The target is a Streptomyces protein, or one domain of it, annotated as containing the large domain of class I/II aminotransferases. Its site combines a strand available for backbone pairing with largely nonpolar patches on the neighbouring helices and loops.

Target sequence: MAAPGDQPLLLALIAAHGGDVLMPRPSPATWMPQARLLGRPAYQVPTPAECGGVPDPYALLETVRRVRAEGGRPKLLVLSVADDPTATVAPPELVREACEAAVGEGMHIISDETWRDTVHRPRDTVLLSPAEMCPDDVTVISDLCGAFTPAAWPVAVARFPETARGAVRRARTLDILTALGALVASPARARRRPRPR

Starting minibinder, 77 residues: MKRYIFNFDGVEAVAYFDADGNLLVFMVSPNGELAVFQVPPDEARSLSGGSDDPDEVAEAVSRAAYRRMMRWVRAQQ

In silico complex, binder last:
Amino acid sequence: MAAPGDQPLLLALIAAHGGDVLMPRPSPATWMPQARLLGRPAYQVPTPAECGGVPDPYALLETVRRVRAEGGRPKLLVLSVADDPTATVAPPELVREACEAAVGEGMHIISDETWRDTVHRPRDTVLLSPAEMCPDDVTVISDLCGAFTPAAWPVAVARFPETARGAVRRARTLDILTALGALVASPARARRRPRPR
Amino acid sequence: MKRYIFNFDGVEAVAYFDADGNLLVFMVSPNGELAVFQVPPDEARSLSGGSDDPDEVAEAVSRAAYRRMMRWVRAQQ
């Protein structure tokens, strides 16, 4: 049974990109069920509570090695610089190191920046996007339901690398979203809680 | 499930109703961003003036989504 997830965009992005998925521990509750729905192996990487949703670089590399030793293909890292469950912001140094580690291992990064511009940042806190570090290897997603559009309805956007590979991924993601529209919606999605009001 | 395809000033929007009656709309912005909207039934009905024709509802809602996306895109420039 699929967990409550309200955005098909991440599902389509994971589907458009091959290989196994890494994500922080903890991560938003909707992330692991989406990988499982696609039958993709997914692994969680230890992430210190005060560091946002960006995994420790050494734990990331250890996880990559373990996944490969088990015959896996770690290709996709999903993370967030402003963590939704804990309301924390990853330090720029951690973002740099984690992104360099992931890209150095041949991974693509999906950076969830939903809370980037809505989190009240403590004084002295600088927010660094993985896309600023590794623009060719990062797809940025944002759920805009809150701060940017006080909308009655959810909206999410994805920004792909400005490369030929990025354009291929965008086209593939759109094809998958279109194909999802041709399929009967799953009963688990029918159990999504309605918006309050 | 029926898919709807519209073109708003060169932007192709694809939409469908999900099992809860929400209209899902997706399109690529002029900046190359892929946007996905999920419009609840009550809002879809409001945006369409209460139309009973699903084609009219889908078009009205998709156009509203397009306008909202473009407002957001322009606000970032």

The binder lays its fourth strand along the target, with Leu34, Val36 and Gln38 making backbone hydrogen bonds to target Ala158, Ala156 and Pro154. Its sheet also covers the target helix around Leu177, while its two helices approach target Trp153. All structures and binding outcomes here are computational predictions rather than measurements. Each trial is built on, and compared with, the best design so far, which I call the reference.

Trial 1 puts glutamate in place of Leu34, on the fourth strand. For predicted binding to the target, this is severely detrimental. The leucine nestles among target Phe160, Thr173 and Leu177, whereas the variant cannot be placed reliably at all. I infer that burying a carboxylate in this mostly hydrophobic pocket costs too much, especially beside the paired backbones. Leucine stays.

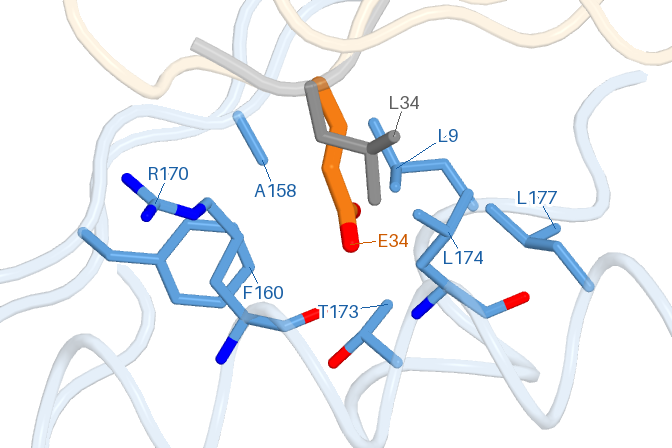
Glutamate in place of Leu34, laid onto the earlier pose near target Phe160, Thr173 and Leu177, with the old side chain gray, the new one orange and target residues blue. Only one of the repeated predictions is pictured each time, with dashes for its possible hydrogen bonds; some don't hold up in repeat predictions, and the text doesn't count them.

Trial 2 has glycine in place of Met1, at the binder's N-terminus. The way I see it, this is a gain for modelled binding, and it becomes the reference. Methionine only grazes target Gly181, Ala182 and Ala185, and glycine still brushes the two alanines, while binder Pro40 loses contact with target Trp153. The contacts do not explain the gain, though shedding a poorly used side chain may let the terminus settle.

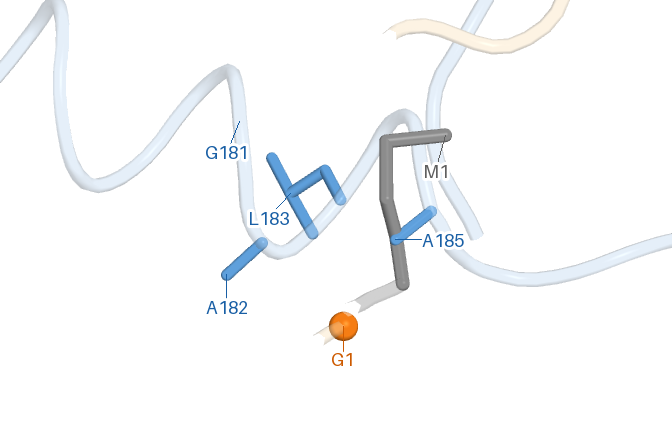
Glycine in place of Met1, beside target Gly181, Ala182 and Ala185.

Trial 3 combines asparagine in place of Glu33 with glycine in place of Glu43. The predicted affinity trails that of the reference by a wide margin, and neither is kept. On the fourth strand, Glu33 rests on target Val157 and forms a salt bridge with Arg159; in the first helix, Glu43 packs against and hydrogen-bonds to target Trp153. The variant has no convincing bound arrangement. Asparagine is a poor strand former and glycine loosens helices, so either could add backbone trouble to the lost contacts.

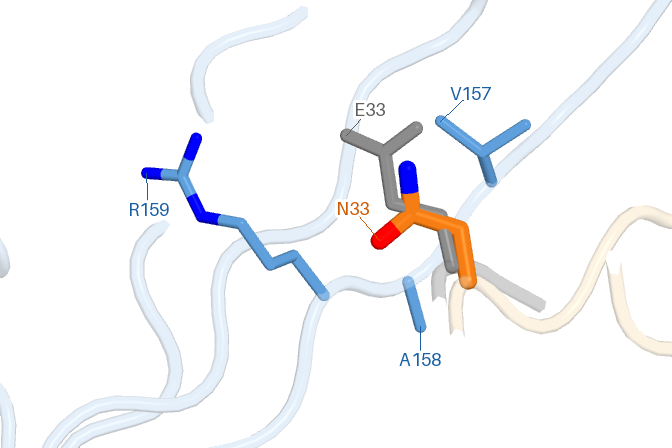
Asparagine in place of Glu33, with target Val157, Ala158 and Arg159.

Trial 4 introduces tryptophan in place of Val39, on the fourth strand, and methionine in place of Ala65, in the second helix. In silico, affinity declines, so the reference stands. Trp39 keeps valine's contact with target Trp153 and adds Ala152, but Met65 lacks even alanine's faint touch on Trp153. Binder Glu43 and Leu47 also come away from that ring. Extra bulk from either substitution may disturb the cluster around it.

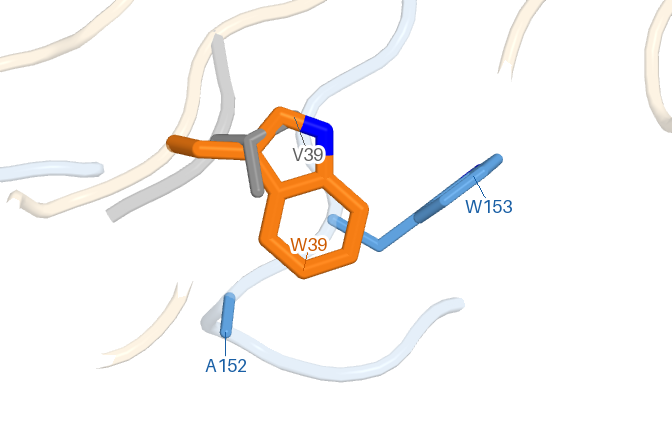
Tryptophan in place of Val39, with target Ala152 and Trp153.

Trial 5 puts serine in place of Leu34 and proline in place of Val39. The pair is expected to weaken binding greatly and is dropped. In the reference, Leu34 meets target Leu9, Phe160, Thr173 and Leu174, and Val39 leans on target Trp153; the variant yields no trustworthy complex. Serine probably underfills the pocket, while proline, with its constrained backbone, may distort the pairing strand.

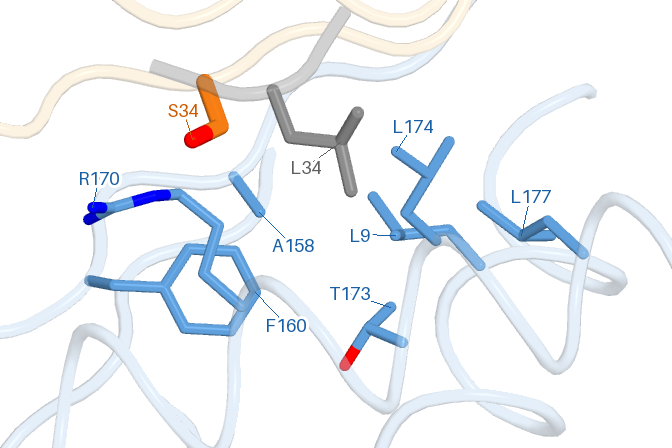
Serine in place of Leu34, among target Leu9, Phe160, Thr173 and Leu174.

Trial 6 has leucine in place of Ala19, in a binder loop. For computed binding, this is neutral, and alanine stays. Leucine turns a glancing approach to target Val184 into packing against Val184 and Pro187. Binder Val36 and Pro40 also pick up target Leu177 and Trp153, respectively. Evidently, added contact need not make a better design.

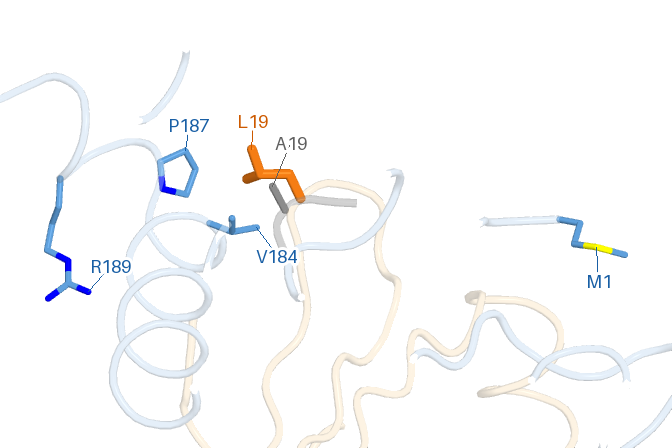
Leucine in place of Ala19, near target Val184 and Pro187.

Trial 7 pairs alanine in place of Leu34 with isoleucine in place of Phe37, both on the fourth strand. I read this as a heavy loss for predicted binding, and the reference is unchanged. No dependable pose emerges, so I can reason only from the old contacts. Alanine would leave much of leucine's pocket empty, and isoleucine removes an aromatic face from target Trp153 and Val155. Their shares of the loss cannot be separated.

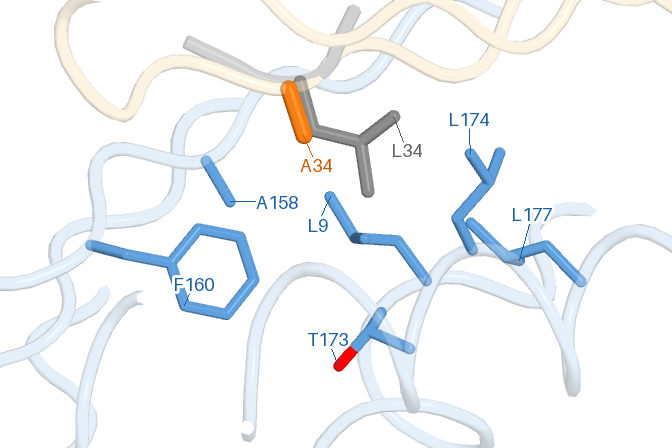
Alanine in place of Leu34, with target Leu9, Phe160, Leu174 and Leu177.

Trial 8 puts isoleucine in place of Leu24, on the third strand. The modelled affinity far exceeds that of the reference, which this variant replaces. Leucine has no persistent target contact, but isoleucine sits against target Pro8. Binder Phe26 also gains target Thr178, Val28 gains target Leu174, and Val36 makes a backbone hydrogen bond to target Gln7. Beta-branched residues suit strands, so I suspect isoleucine helps seat the whole sheet.

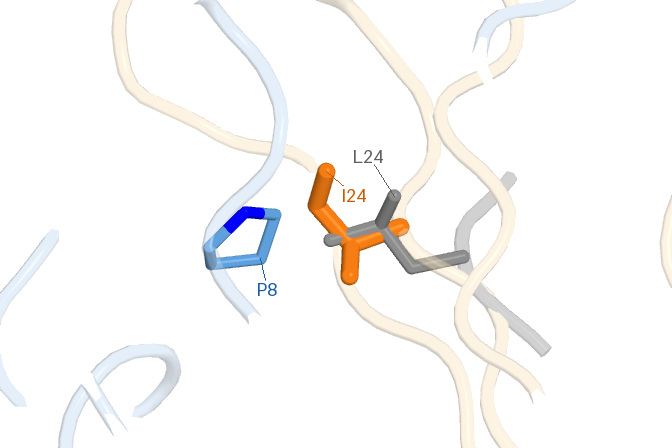
Isoleucine in place of Leu24, beside target Pro8.

Trial 9 brings isoleucine in place of Arg3, near the N-terminus, and tyrosine in place of Trp72, in the second helix. In silico, affinity improves over the reference, and both are carried forward. Where Arg3 lies on target Thr178, Ile3 covers target Gly181, whose lack of a side chain allows close approach. Tyr72 retains target Leu144 and Phe148 but gives up Val157. Binder Val36 and Arg68 lose their packing on target Gln7 and Thr149, respectively. The fit may be better, but neither substitution can be credited alone.

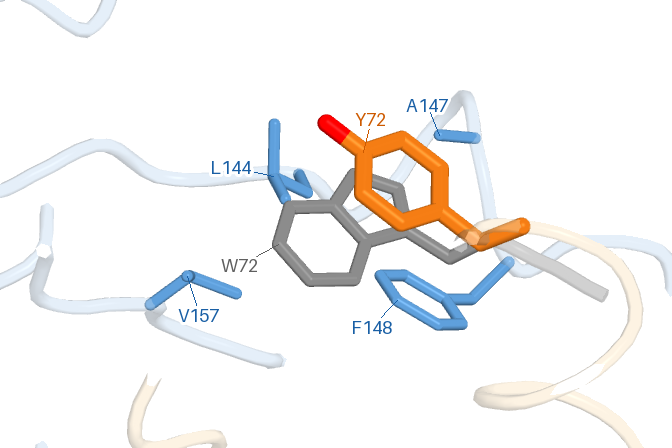
Tyrosine in place of Trp72, with target Leu144, Phe148 and Val157.

Trial 10 has glutamate in place of Tyr72. This is expected to weaken binding, so tyrosine remains. The ring's packing against target Leu144 and Phe148 disappears, and glutamate finds no lasting partner. That nonpolar patch seems to accept either aromatic residue while offering a carboxylate little.

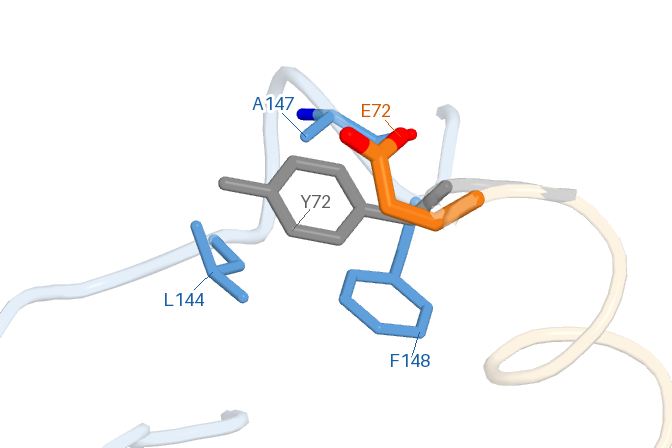
Glutamate in place of Tyr72, near target Leu144 and Phe148.

Trial 11 combines leucine in place of Ala35, on the fourth strand, with glutamate in place of Ala64, in the second helix. For predicted binding, the combination is beneficial, and it becomes the reference. Ala35 scarcely reaches target Ala156 and Val157, whereas leucine packs properly against Val157. Position 64 contacts target Trp153 both before and after. Better hydrophobic cover across the paired strands is a plausible cause, although leucine is not tested alone.

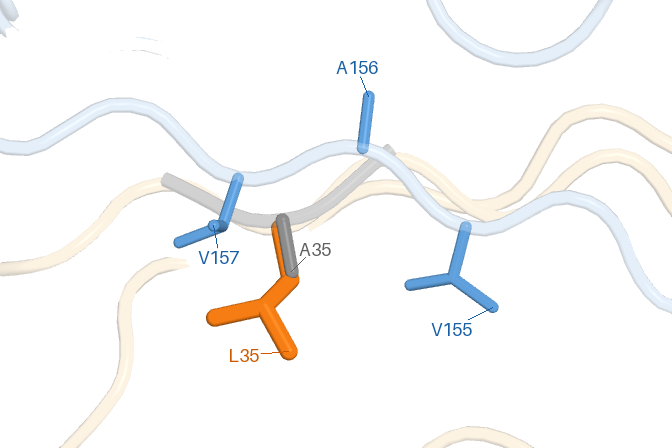
Leucine in place of Ala35, alongside target Val155, Ala156 and Val157.

Trial 12 puts leucine in place of Val36 and glutamine in place of Glu64. To my eye, this is a non-event for modelled binding, and neither is adopted. Leu36 preserves the backbone bond to target Ala156 while trading Leu9 for Pro8 and Leu177, and Gln64 stays on target Trp153. Binder Phe37 and Arg68 gain target Phe148, but Gly1 loses its backbone bonds to target Gly181 and Val184, and Ile3 leaves target Thr178. These shifts may cancel.

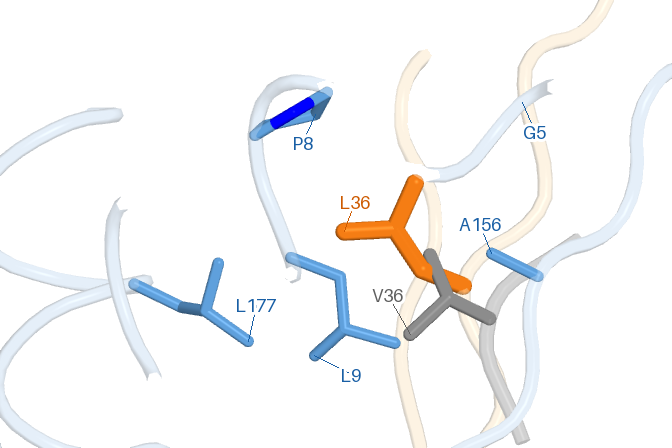
Leucine in place of Val36, with target Pro8, Leu9, Ala156 and Leu177.

Trial 13 takes glutamine in place of Glu64 on its own. The computed affinity roughly equals that of the reference, which keeps glutamate. Both side chains lie against target Trp153, suggesting that charge matters little here. Binder Phe37 gains target Phe148, while the salt bridge from binder Glu33 to target Arg159 lapses without evident net cost.

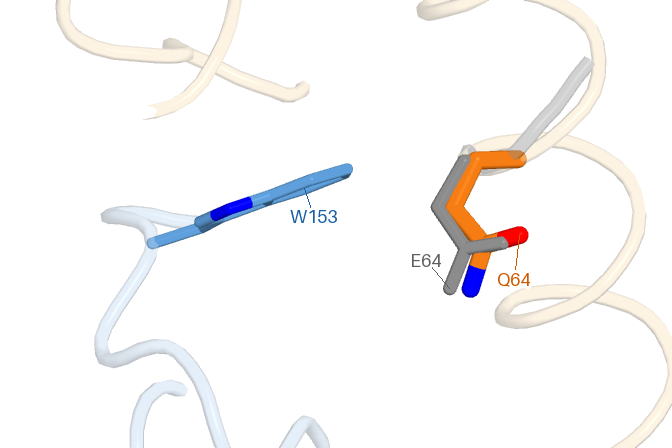
Glutamine in place of Glu64, beside target Trp153.

Trial 14 has leucine in place of Ala75, late in the second helix. In silico, affinity is on par with the reference, so alanine is retained. Leucine reaches target Phe148 where alanine has no regular contact, and binder Gln38 adds packing on target Pro154. Contact from a helix end, which often frays, may be worth little.

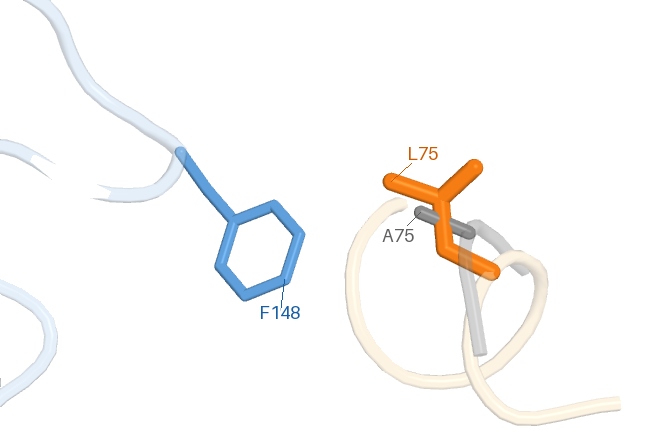
Leucine in place of Ala75, near target Phe148.

Trial 15 introduces phenylalanine in place of Tyr16, on the second strand, and alanine in place of Arg68, in the second helix. They are expected to leave binding about as it is, and are not kept. Either ring covers target Gly181, so the hydroxyl looks dispensable. Position 68 exchanges target Trp153 for Phe148 and Thr149, and new contacts from binder Phe37, Gln38 and Glu43 may help offset the missing arginine.

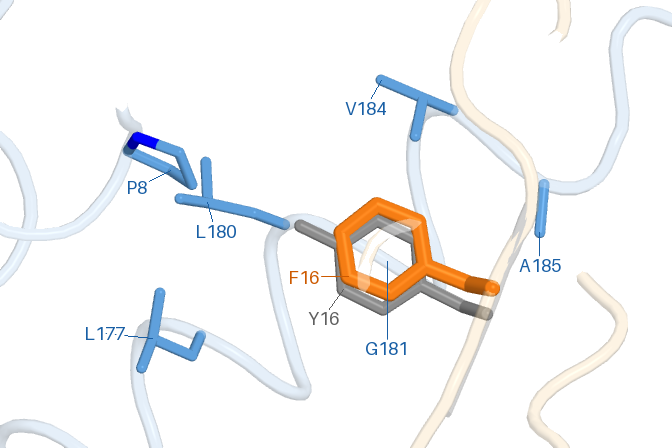
Phenylalanine in place of Tyr16, with target Leu180, Gly181 and Val184.

Trial 16 pairs glutamine in place of Glu33 with serine in place of Arg68. For predicted binding, this is neutral, and the reference holds. Gln33 still lies along target Val157 and Arg159, without the salt bridge. Ser68 gives up target Trp153 but touches Thr149 and hydrogen-bonds to the Phe148 backbone. Among other shifts, the binder's N-terminus loses the same contacts as in trial 12. The charge at position 33 appears negotiable, though serine could be compensating.

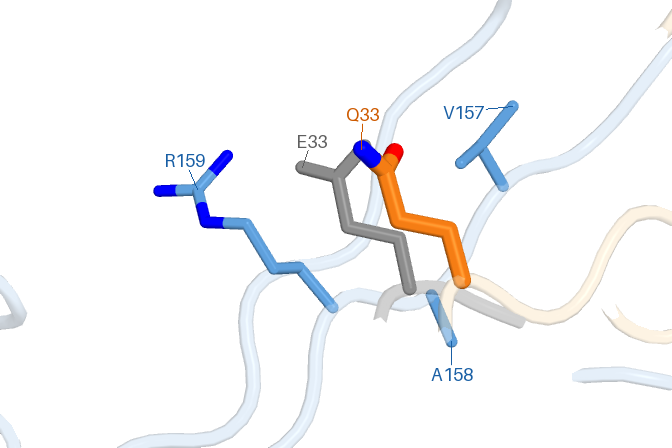
Glutamine in place of Glu33, alongside target Val157, Ala158 and Arg159.

The best design overall comes from trial 11 and is predicted to bind far better than the start, with a confidently modelled interface. Its substitutions give it Gly1, Ile3, Ile24, Leu35, Glu64 and Tyr72.

Final sequence: GKIYIFNFDGVEAVAYFDADGNLIVFMVSPNGELLVFQVPPDEARSLSGGSDDPDEVAEAVSREAYRRMMRYVRAQQ

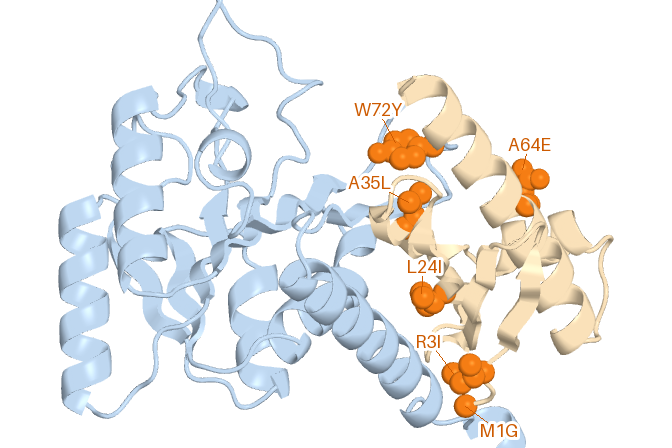
The whole final complex, with the target pale blue, the binder pale orange and side chains that differ from the start as orange spheres.

Against this target, the predictions favor a binder strand paired through positions 34, 36 and 38, with leucine at 34 filling the pocket lined by target Leu9, Phe160, Thr173, Leu174 and Leu177. Every variant lacking that leucine fares far worse, although only glutamate is tested alone. They also favor isoleucine at 24, perhaps for seating the sheet, since its contact with target Pro8 is not a feature of the final interface. Glycine suits position 1, where the backbone bonds to target Gly181, Ala182 and Val184, and an aromatic residue suits position 72, against target Leu144. Nonpolar Ile3 and Leu35 are supported only as members of pairs.

Target Trp153 is best left surrounded by binder Phe37, Val39, Glu43 and Leu47, with more latitude at 64 and 68. Position 33 appears to take glutamate or glutamine, both long enough to lie along target Arg159. The predictions disfavor a carboxylate at 34 or 72 and, less certainly, crowding around target Trp153 or putting proline in the pairing strand or glycine in the first helix. Extra hydrophobic bulk at binder positions 19 and 75 brings no predicted benefit.